Reading a minibinder interface, edit by edit

The target is a stress-response A/B barrel domain-containing protein from Marchantiales: MATGVSMESNALRHIVMIKVADKENIVKMLQKLEILGEGIPGVQWNTFTVNTDIGLIETNYDMVLTIDFPDKKNFFEYQTHPVHVALVEASTPLIASFSVIEFYLAPKQ

The starting minibinder has 76 residues: GRIIITLAEGQSPNDPIYKKAREIAEKEAKEMEENEEEDAVKRKRVKDPNGKIYKVKFVFVDGPNYFAVNIEIEPE

Co-folded model of the target and the binder:
């Protein structure tokens, strides 16, 4: 239902599904995402998870990154952070395609 | 190449530990480029000019345009 106007930011979930350019790239992509998951200074997240597809359907994406940010400010700081940008640029040749979505999570009680 | 260094917390560049950690990060990044080491997390005990020892986490990411290094002082 409608909520009153609030200056408070909502937590959001950022999901990236990745199809690698070559299956051999999955291991290297996992290593890069694990490095990213060690943290970015000045950027906070509540959760950072990476999972690989179990291979039941060949046309599925190969892996998924899920990050829960406490607010959109942290999301944008992540997106523009030099560590994240460097990792994204280094990852480009490893990726055939990706899909991205962000959505707000329900407020915590 | 070019090296970009960031701090955890977005905090004081005046802190003596930061100056020492930055020197280490620059030397390590150059050594990593020479050895073709791309990305790493490295933890070191670092002494500031006053002799105080900190646990410092370095996150190194080798990008095509620059080497990014993130510095975080970890709690004891």
């Amino acid at each position: 239902m409608a909520t009153g106007v609030s200056m408070e930011s909502n937590a959001l979930r950022h999901i990236v599904m990745i199809k690698v350019a070559d299956k051999e790239n999955i291991v290297k992509m996992l290593q890069k995402l694990e490095i990213l998951g060690e943290g970015i200074p000045g950027v906070q997240w509540n959760t950072f998870t990476v999972n690989t597809d179990i291979g039941l359907i060949e046309t599925n994406y190969d892996m998924v990154l899920t990050i829960d940010f406490p607010d959109k400010k942290n999301f944008f700081e992540y997106q523009t952070h030099p560590v994240h940008v460097a990792l994204v640029e280094a990852s480009t040749p490893l990726i055939a395609s990706f899909s991205v979505i962000e959505f707000y999570l329900a407020p915590k009680q | 190449g070019r090296i970009i260094i960031t701090l955890a917390e977005g905090q004081s560049p005046n802190d003596p530990i930061y100056k020492k950690a930055r020197e280490i990060a620059e030397k390590e990044a150059k050594e990593m480029e020479e050895n073709e080491e791309e990305d790493a997390v490295k933890r070191k005990r670092v002494k500031d000019p006053n002799g105080k020892i900190y646990k410092v986490k370095f996150v190194f990411v080798d990008g095509p345009n620059y080497f990014a290094v993130n510095i975080e002082i970890e709690p004891e």

The site is mostly helical. It offers the target's nonpolar Ile35, Pro82, Val83, Val85, Ala86, Leu87 and Ala90, its charged Lys32, Glu38, Lys73, Glu77 and Glu89, and loop residues including Pro41, Gly42 and His81. Every structure and binding outcome here is computed rather than measured. Each mutant is built from the best binder so far, called the working design, and compared with it. We begin with the starting sequence, which has no reliably predicted position on the target.

The first mutant is Thr6Met + Arg43His + Phe60Arg + Asn70Leu, and predicted affinity falls. The edits touch all four binder strands, but neither version docks convincingly, so contacts cannot explain the difference. We keep the starting sequence.

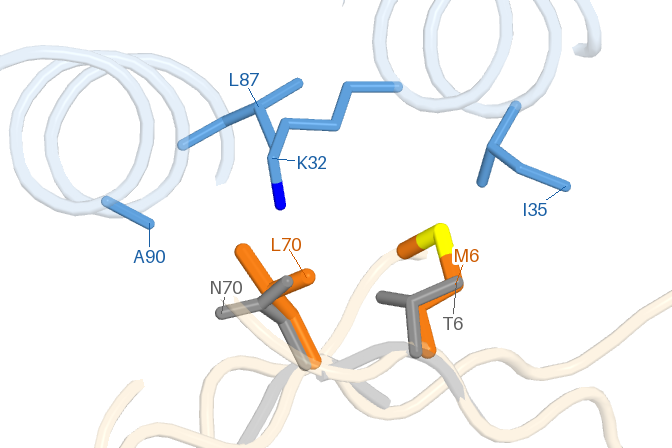
Asn70Leu and Thr6Met near target Lys32, Ile35, Leu87 and Ala90, with the old binder laid onto the new pose, old side chains gray, new ones orange and target residues blue. Only one of the repeated predictions is pictured each time, with dashes for its possible hydrogen bonds; a bond that most other predictions lack is treated as absent in the text.

Against the working design, Arg43Phe + Gly63Ile likely loses on binding. A strand charge and a flexible loop glycine both give way to greasy side chains. Placement remains uncertain, leaving no contacts to reason from.

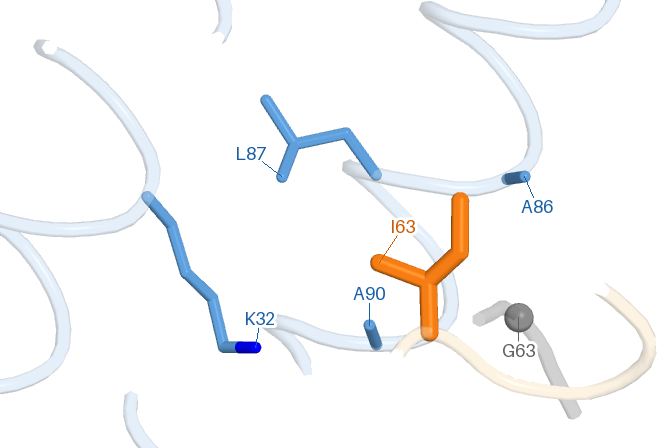
Gly63Ile with target Lys32, Ala86, Leu87 and Ala90.

Applied to the working design, Glu23Lys + Asp39Val + Pro64Lys + Tyr66Leu is predicted to favor binding. A defined interface appears. On the binder's second strand, Val39 rests against target Ile35, a nonpolar partner better suited to valine than to aspartate. On the fourth, Leu66 lies across target Pro82, Val85 and Ala86, and its backbone hydrogen bonds to target Glu89. The binder's Lys64 only grazes that glutamate, and its helical Lys23 has no lasting contact. The nonpolar pair offers a plausible explanation, though no edit is tested alone. All four carry forward.

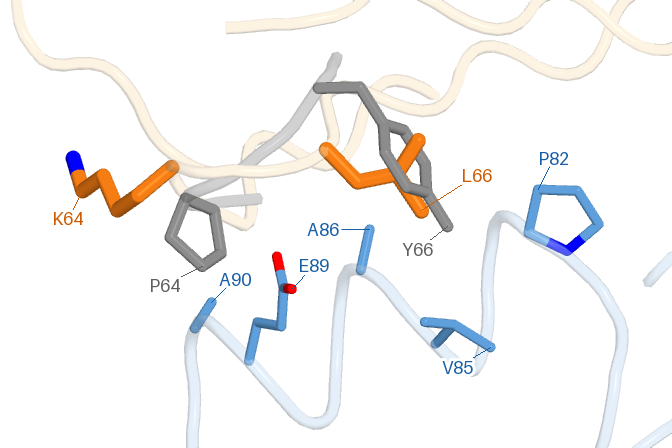
Tyr66Leu and Pro64Lys with target Pro82, Val85, Ala86, Glu89 and Ala90.

Ile4Lys + Asn65Lys is probably a neutral change for binding. On the binder's first strand, Lys4 meets target Pro82 as isoleucine did, presumably through its hydrocarbon stem. Binder loop residue 65 loses its backbone hydrogen bond to target Glu89 and merely brushes it. A nearby opposite charge does not guarantee a salt bridge. The working design stays.

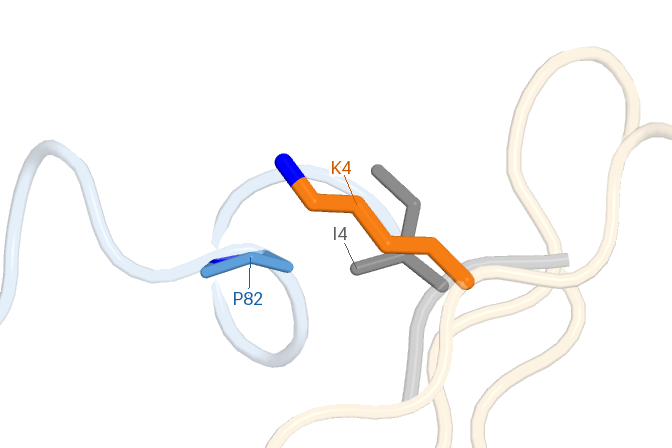
Ile4Lys with target Pro82.

With Gly63Thr, the binder is predicted to bind much more loosely. Its loop glycine sits just within reach of target Ala86, Glu89 and Ala90, and with threonine the binder loses its defined placement. There may be no room for a side chain, or the loop may need backbone angles that glycine adopts most easily. Light contact need not mean freedom to change.

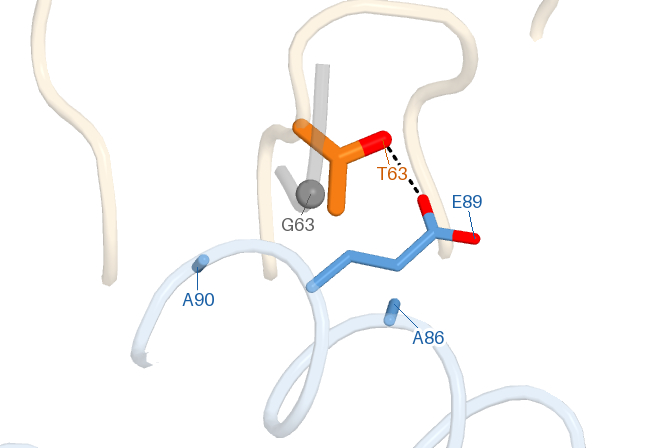
Gly63Thr with target Ala86, Glu89 and Ala90.

Ala68Trp renders the binder far less potent in the prediction. The methyl group of Ala68, on its fourth strand, nestles against target Pro82 and Val83, whereas the mutant has no dependable docking. Tryptophan's large ring probably holds apart surfaces that alanine lets meet.

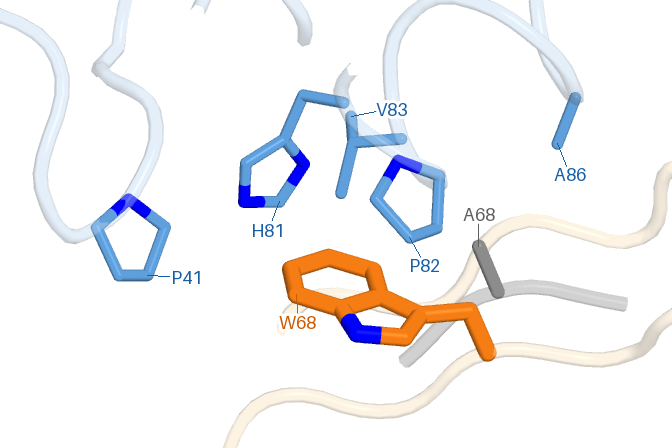
Ala68Trp with target Pro41, His81, Pro82, Val83 and Ala86.

As a result of Glu38Asp + Val39Tyr + Arg43Lys + Ala68Ser, much predicted affinity is lost. Beforehand, binder Glu38 forms a salt bridge with target Lys32, and binder Arg43 forms one with the target's own Glu38. The edits preserve both charges but alter their reach, while adding bulk beside target Ile35 and a hydroxyl beside target Pro82 and Val83. Any of these could explain why the arrangement becomes uncertain.

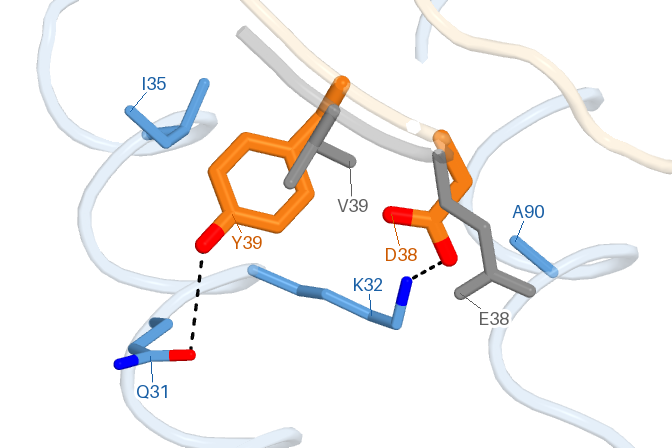
Val39Tyr and Glu38Asp with target Gln31, Lys32, Ile35 and Ala90.

Glu9Leu + Val41Glu + Arg43Met + Gly63Leu likely loses by a wide margin. Binder Val41, on the second strand, lies against target Ile35 and Glu38. Glutamate there could repel target Glu38 just as Arg43Met removes the salt bridge to it. The sensitive glycine goes too, as does binder Glu9, which skims target Pro41 and Gly42. No clear binding mode survives, and the blame cannot be divided.

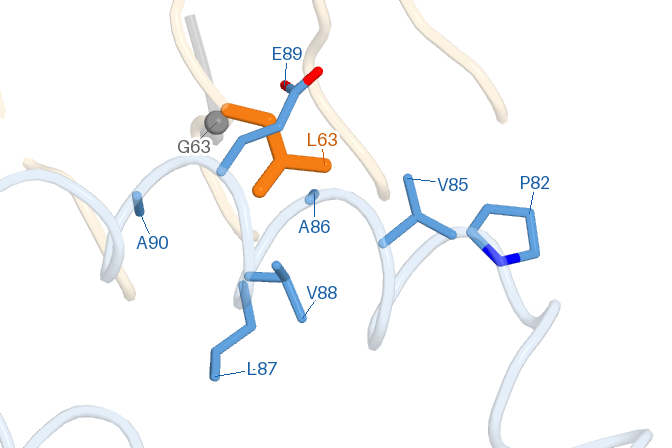
Gly63Leu near target Ala86, Leu87, Glu89 and Ala90, with the mutant laid onto the earlier design's pose.

Lys57Gln + Leu66Ala is predicted to disfavor binding strongly. Binder Lys57, on the third strand, engages target Glu38 through a salt bridge and a hydrogen bond to its backbone. Glutamine lacks the charge, and alanine cannot span target Pro82, Val85 and Ala86 as leucine does. Either loss might account for the unsettled placement.

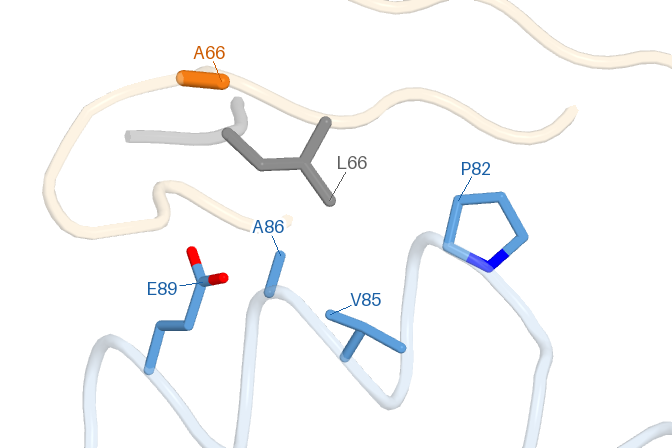
Leu66Ala with target Pro82, Val85, Ala86 and Glu89.

Glu9Lys + Leu66Pro probably makes a worse binder. The first edit reverses a charge in a binder loop that hardly reaches the target. The second removes both leucine's nonpolar reach and the backbone NH, the likely donor to target Glu89. Proline also fits strands poorly, making it the likelier reason that docking becomes unreliable.

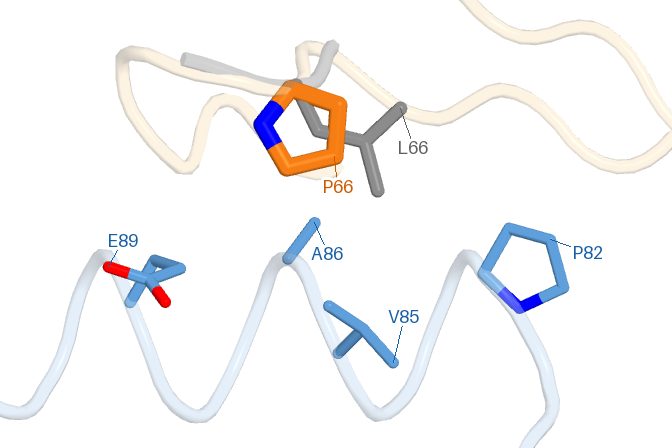
Leu66Pro with target Pro82, Val85, Ala86 and Glu89.

Given Val39Ala + Asn65Lys + Leu66Pro + Asn70Ser, the binder is expected to bind more loosely. It shortens side chains that met target Ile35 and Pro41, and alters both residues whose backbones bonded to target Glu89. Its position is again unresolved. Asn65Lys was tolerated in an earlier pair, so suspicion falls more on the proline and the trimmed contacts.

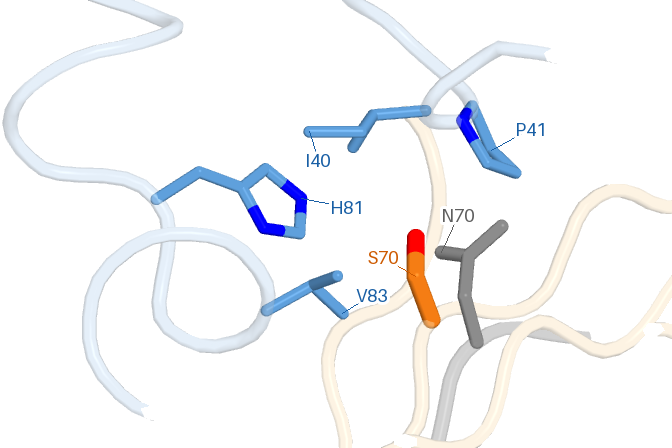
Asn70Ser with target Ile40, Pro41, His81 and Val83.

Glu9Gln + Gly63Asp leaves the binder far less potent, as modelled. Both loop residues had only marginal contacts, yet no trustworthy complex emerges. Aspartate could repel target Glu89, but uncharged threonine was also costly here, so losing glycine is the more general explanation.

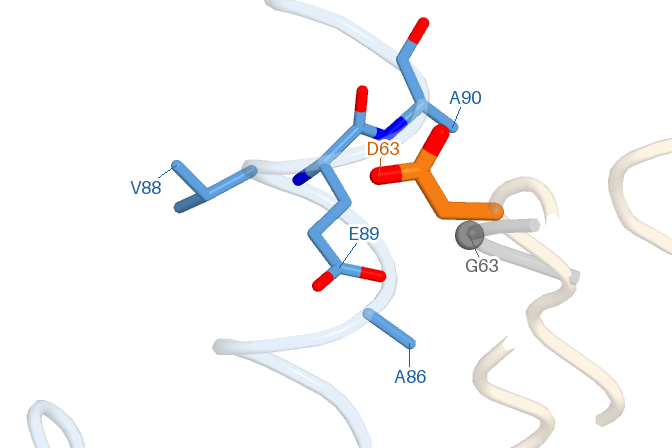
Gly63Asp near target Ala86, Val88, Glu89 and Ala90, with the mutant laid onto the earlier design's pose.

As a result of Ile4Val, predicted affinity is gained. Binder residue 4 touches target Pro82 before and after, so the contacts do not explain the gain. Valine keeps the branching that suits a strand and, being one carbon smaller, may fit more comfortably. The edit joins the working design.

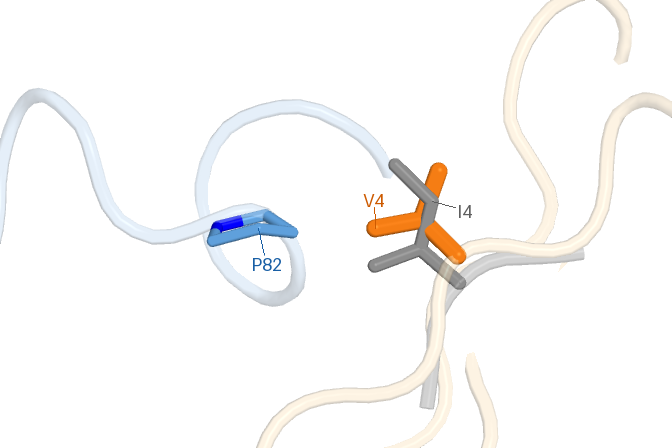
Ile4Val with target Pro82.

Against this working design, Val4Thr + Val61Ile + Leu66Phe + Glu72Ala likely loses heavily. Binder Val61, on the third strand, fits against target Ala86 and Leu87, and enlarging it alongside Leu66 may crowd that helix. The other edits put a hydroxyl by target Pro82 and trim a contact with target Pro41. The docking dissolves, with no single cause identifiable.

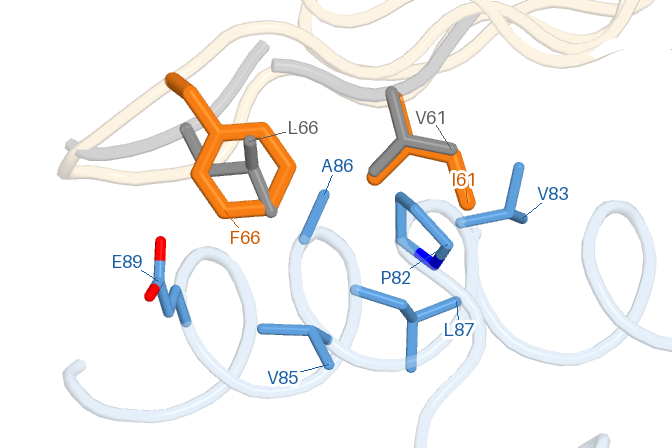
Leu66Phe and Val61Ile with target Pro82, Val85, Ala86, Leu87 and Glu89.

Ser12Asn + Asn70Ala is predicted to favor binding strongly. Binder loop residue 12 has no persistent target contact in either form. On the fourth strand, Asn70 was touching target Pro41 and His81, and Ala70 retains only Pro41. Elsewhere, binder Glu9 gains a salt bridge to target Lys73. Replacing a polar amide with a methyl may let the surfaces settle together, though Asn12 could contribute by reshaping its loop. Both edits carry forward.

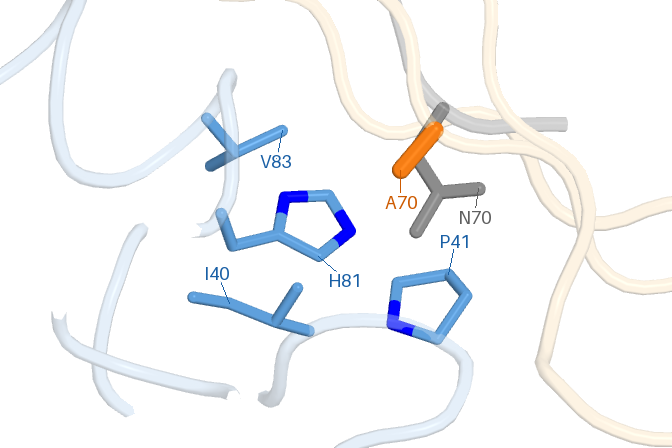
Asn70Ala with target Ile40, Pro41, His81 and Val83.

Ala8Thr + Glu9Tyr + Val61Lys + Leu66Ile is probably a much worse binder. Tyrosine removes the new bridge to target Lys73, although it also relieves a like-charge approach to target Glu77. Lysine brings charge to nonpolar target Ala86 and Leu87, threonine adds bulk by target Pro41, and isoleucine reshapes the contact around target Val85. Several plausible penalties thus accompany the loss of a clear placement.

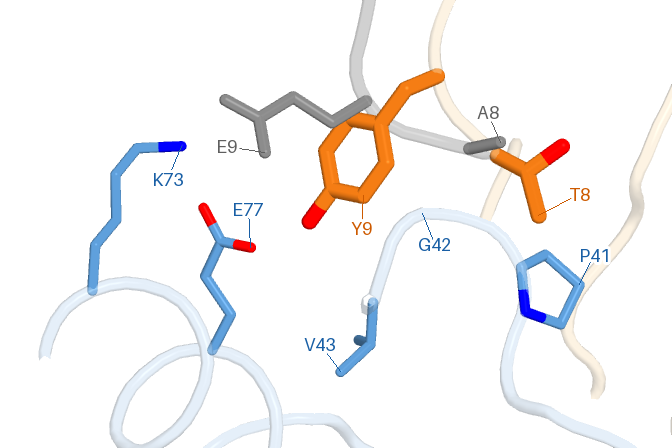
Glu9Tyr and Ala8Thr near target Pro41, Gly42, Lys73 and Glu77, with the mutant laid onto the earlier design's pose.

Once Val41Lys is introduced, the binder is predicted to bind far more loosely. Valine's contacts with target Ile35 and Glu38 give way to uncertain docking, although lysine might have paired with that glutamate. Since a mutant carrying Val41Glu also fared badly, this position seems to need compact nonpolar contact more than either charge.

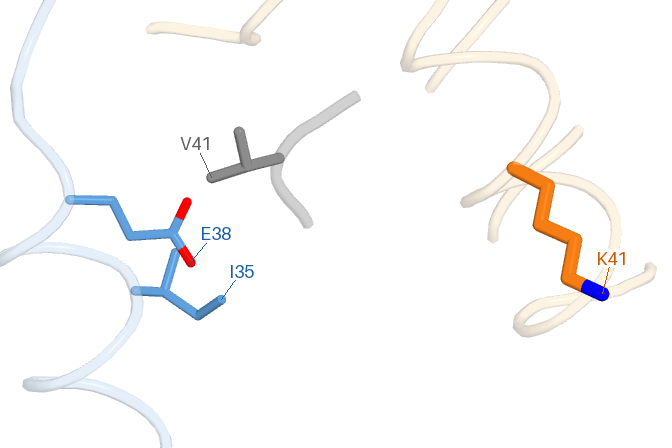
Val41Lys near target Ile35 and Glu38, with the mutant laid onto the earlier design's pose.

Lys57Phe + Ala68Leu renders the binder much less potent by prediction. Phenylalanine cannot replace lysine's hydrogen bond to the backbone of target Glu38, and leucine may overfill the space beside target Pro82 and Val83, as tryptophan seemed to. Either could explain why no firm orientation remains.

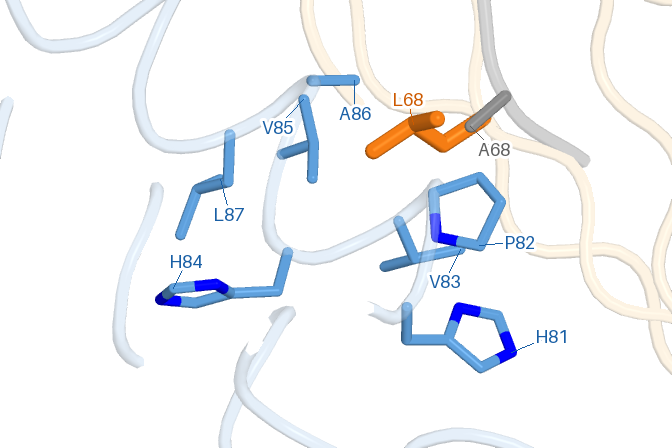
Ala68Leu near target His81, Pro82, Val83 and Ala86, with the mutant laid onto the earlier design's pose.

The best design overall carries Ile4Val + Ser12Asn + Glu23Lys + Asp39Val + Pro64Lys + Tyr66Leu + Asn70Ala. It is predicted to bind far better than the start, through a confidently modelled interface: GRIVITLAEGQNPNDPIYKKARKIAEKEAKEMEENEEEVAVKRKRVKDPNGKIYKVKFVFVDGKNLFAVAIEIEPE

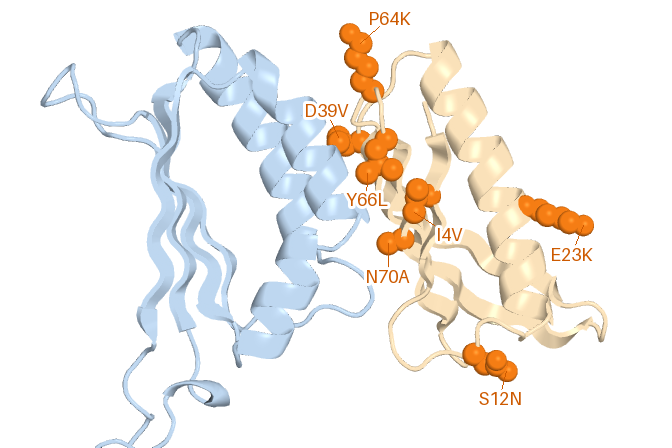
The whole final complex, with the target pale blue, the binder pale orange and side chains that differ from the start as orange spheres.

For this target, the predictions favor a sheet of small and medium nonpolar side chains. The binder's Val4, Leu66 and Ala68, joined by Thr6, surround target Pro82. Its Val59 reaches target Pro41 and Val83, its Val61 covers target Ala86 and Leu87, and its Val39 and Val41 meet target Ile35. Its Ala8, Ala70 and Glu72 border target Pro41.

Polar partners frame this core. Binder Glu9 pairs with target Lys73, binder Glu38 with target Lys32, and binder Lys57 with the backbone of target Glu38, while binder Asn65 and Leu66 hydrogen bond to target Glu89. None of these is tested in isolation.

The clearest single-edit predictions favor valine over isoleucine at binder position 4 and warn against replacing Gly63, adding bulk at Ala68 or putting charge at Val41. Combined edits also suggest keeping Leu66, avoiding proline there, and leaving Val61 compact and uncharged. Throughout, close fit appears to matter more than a larger hydrophobic side chain.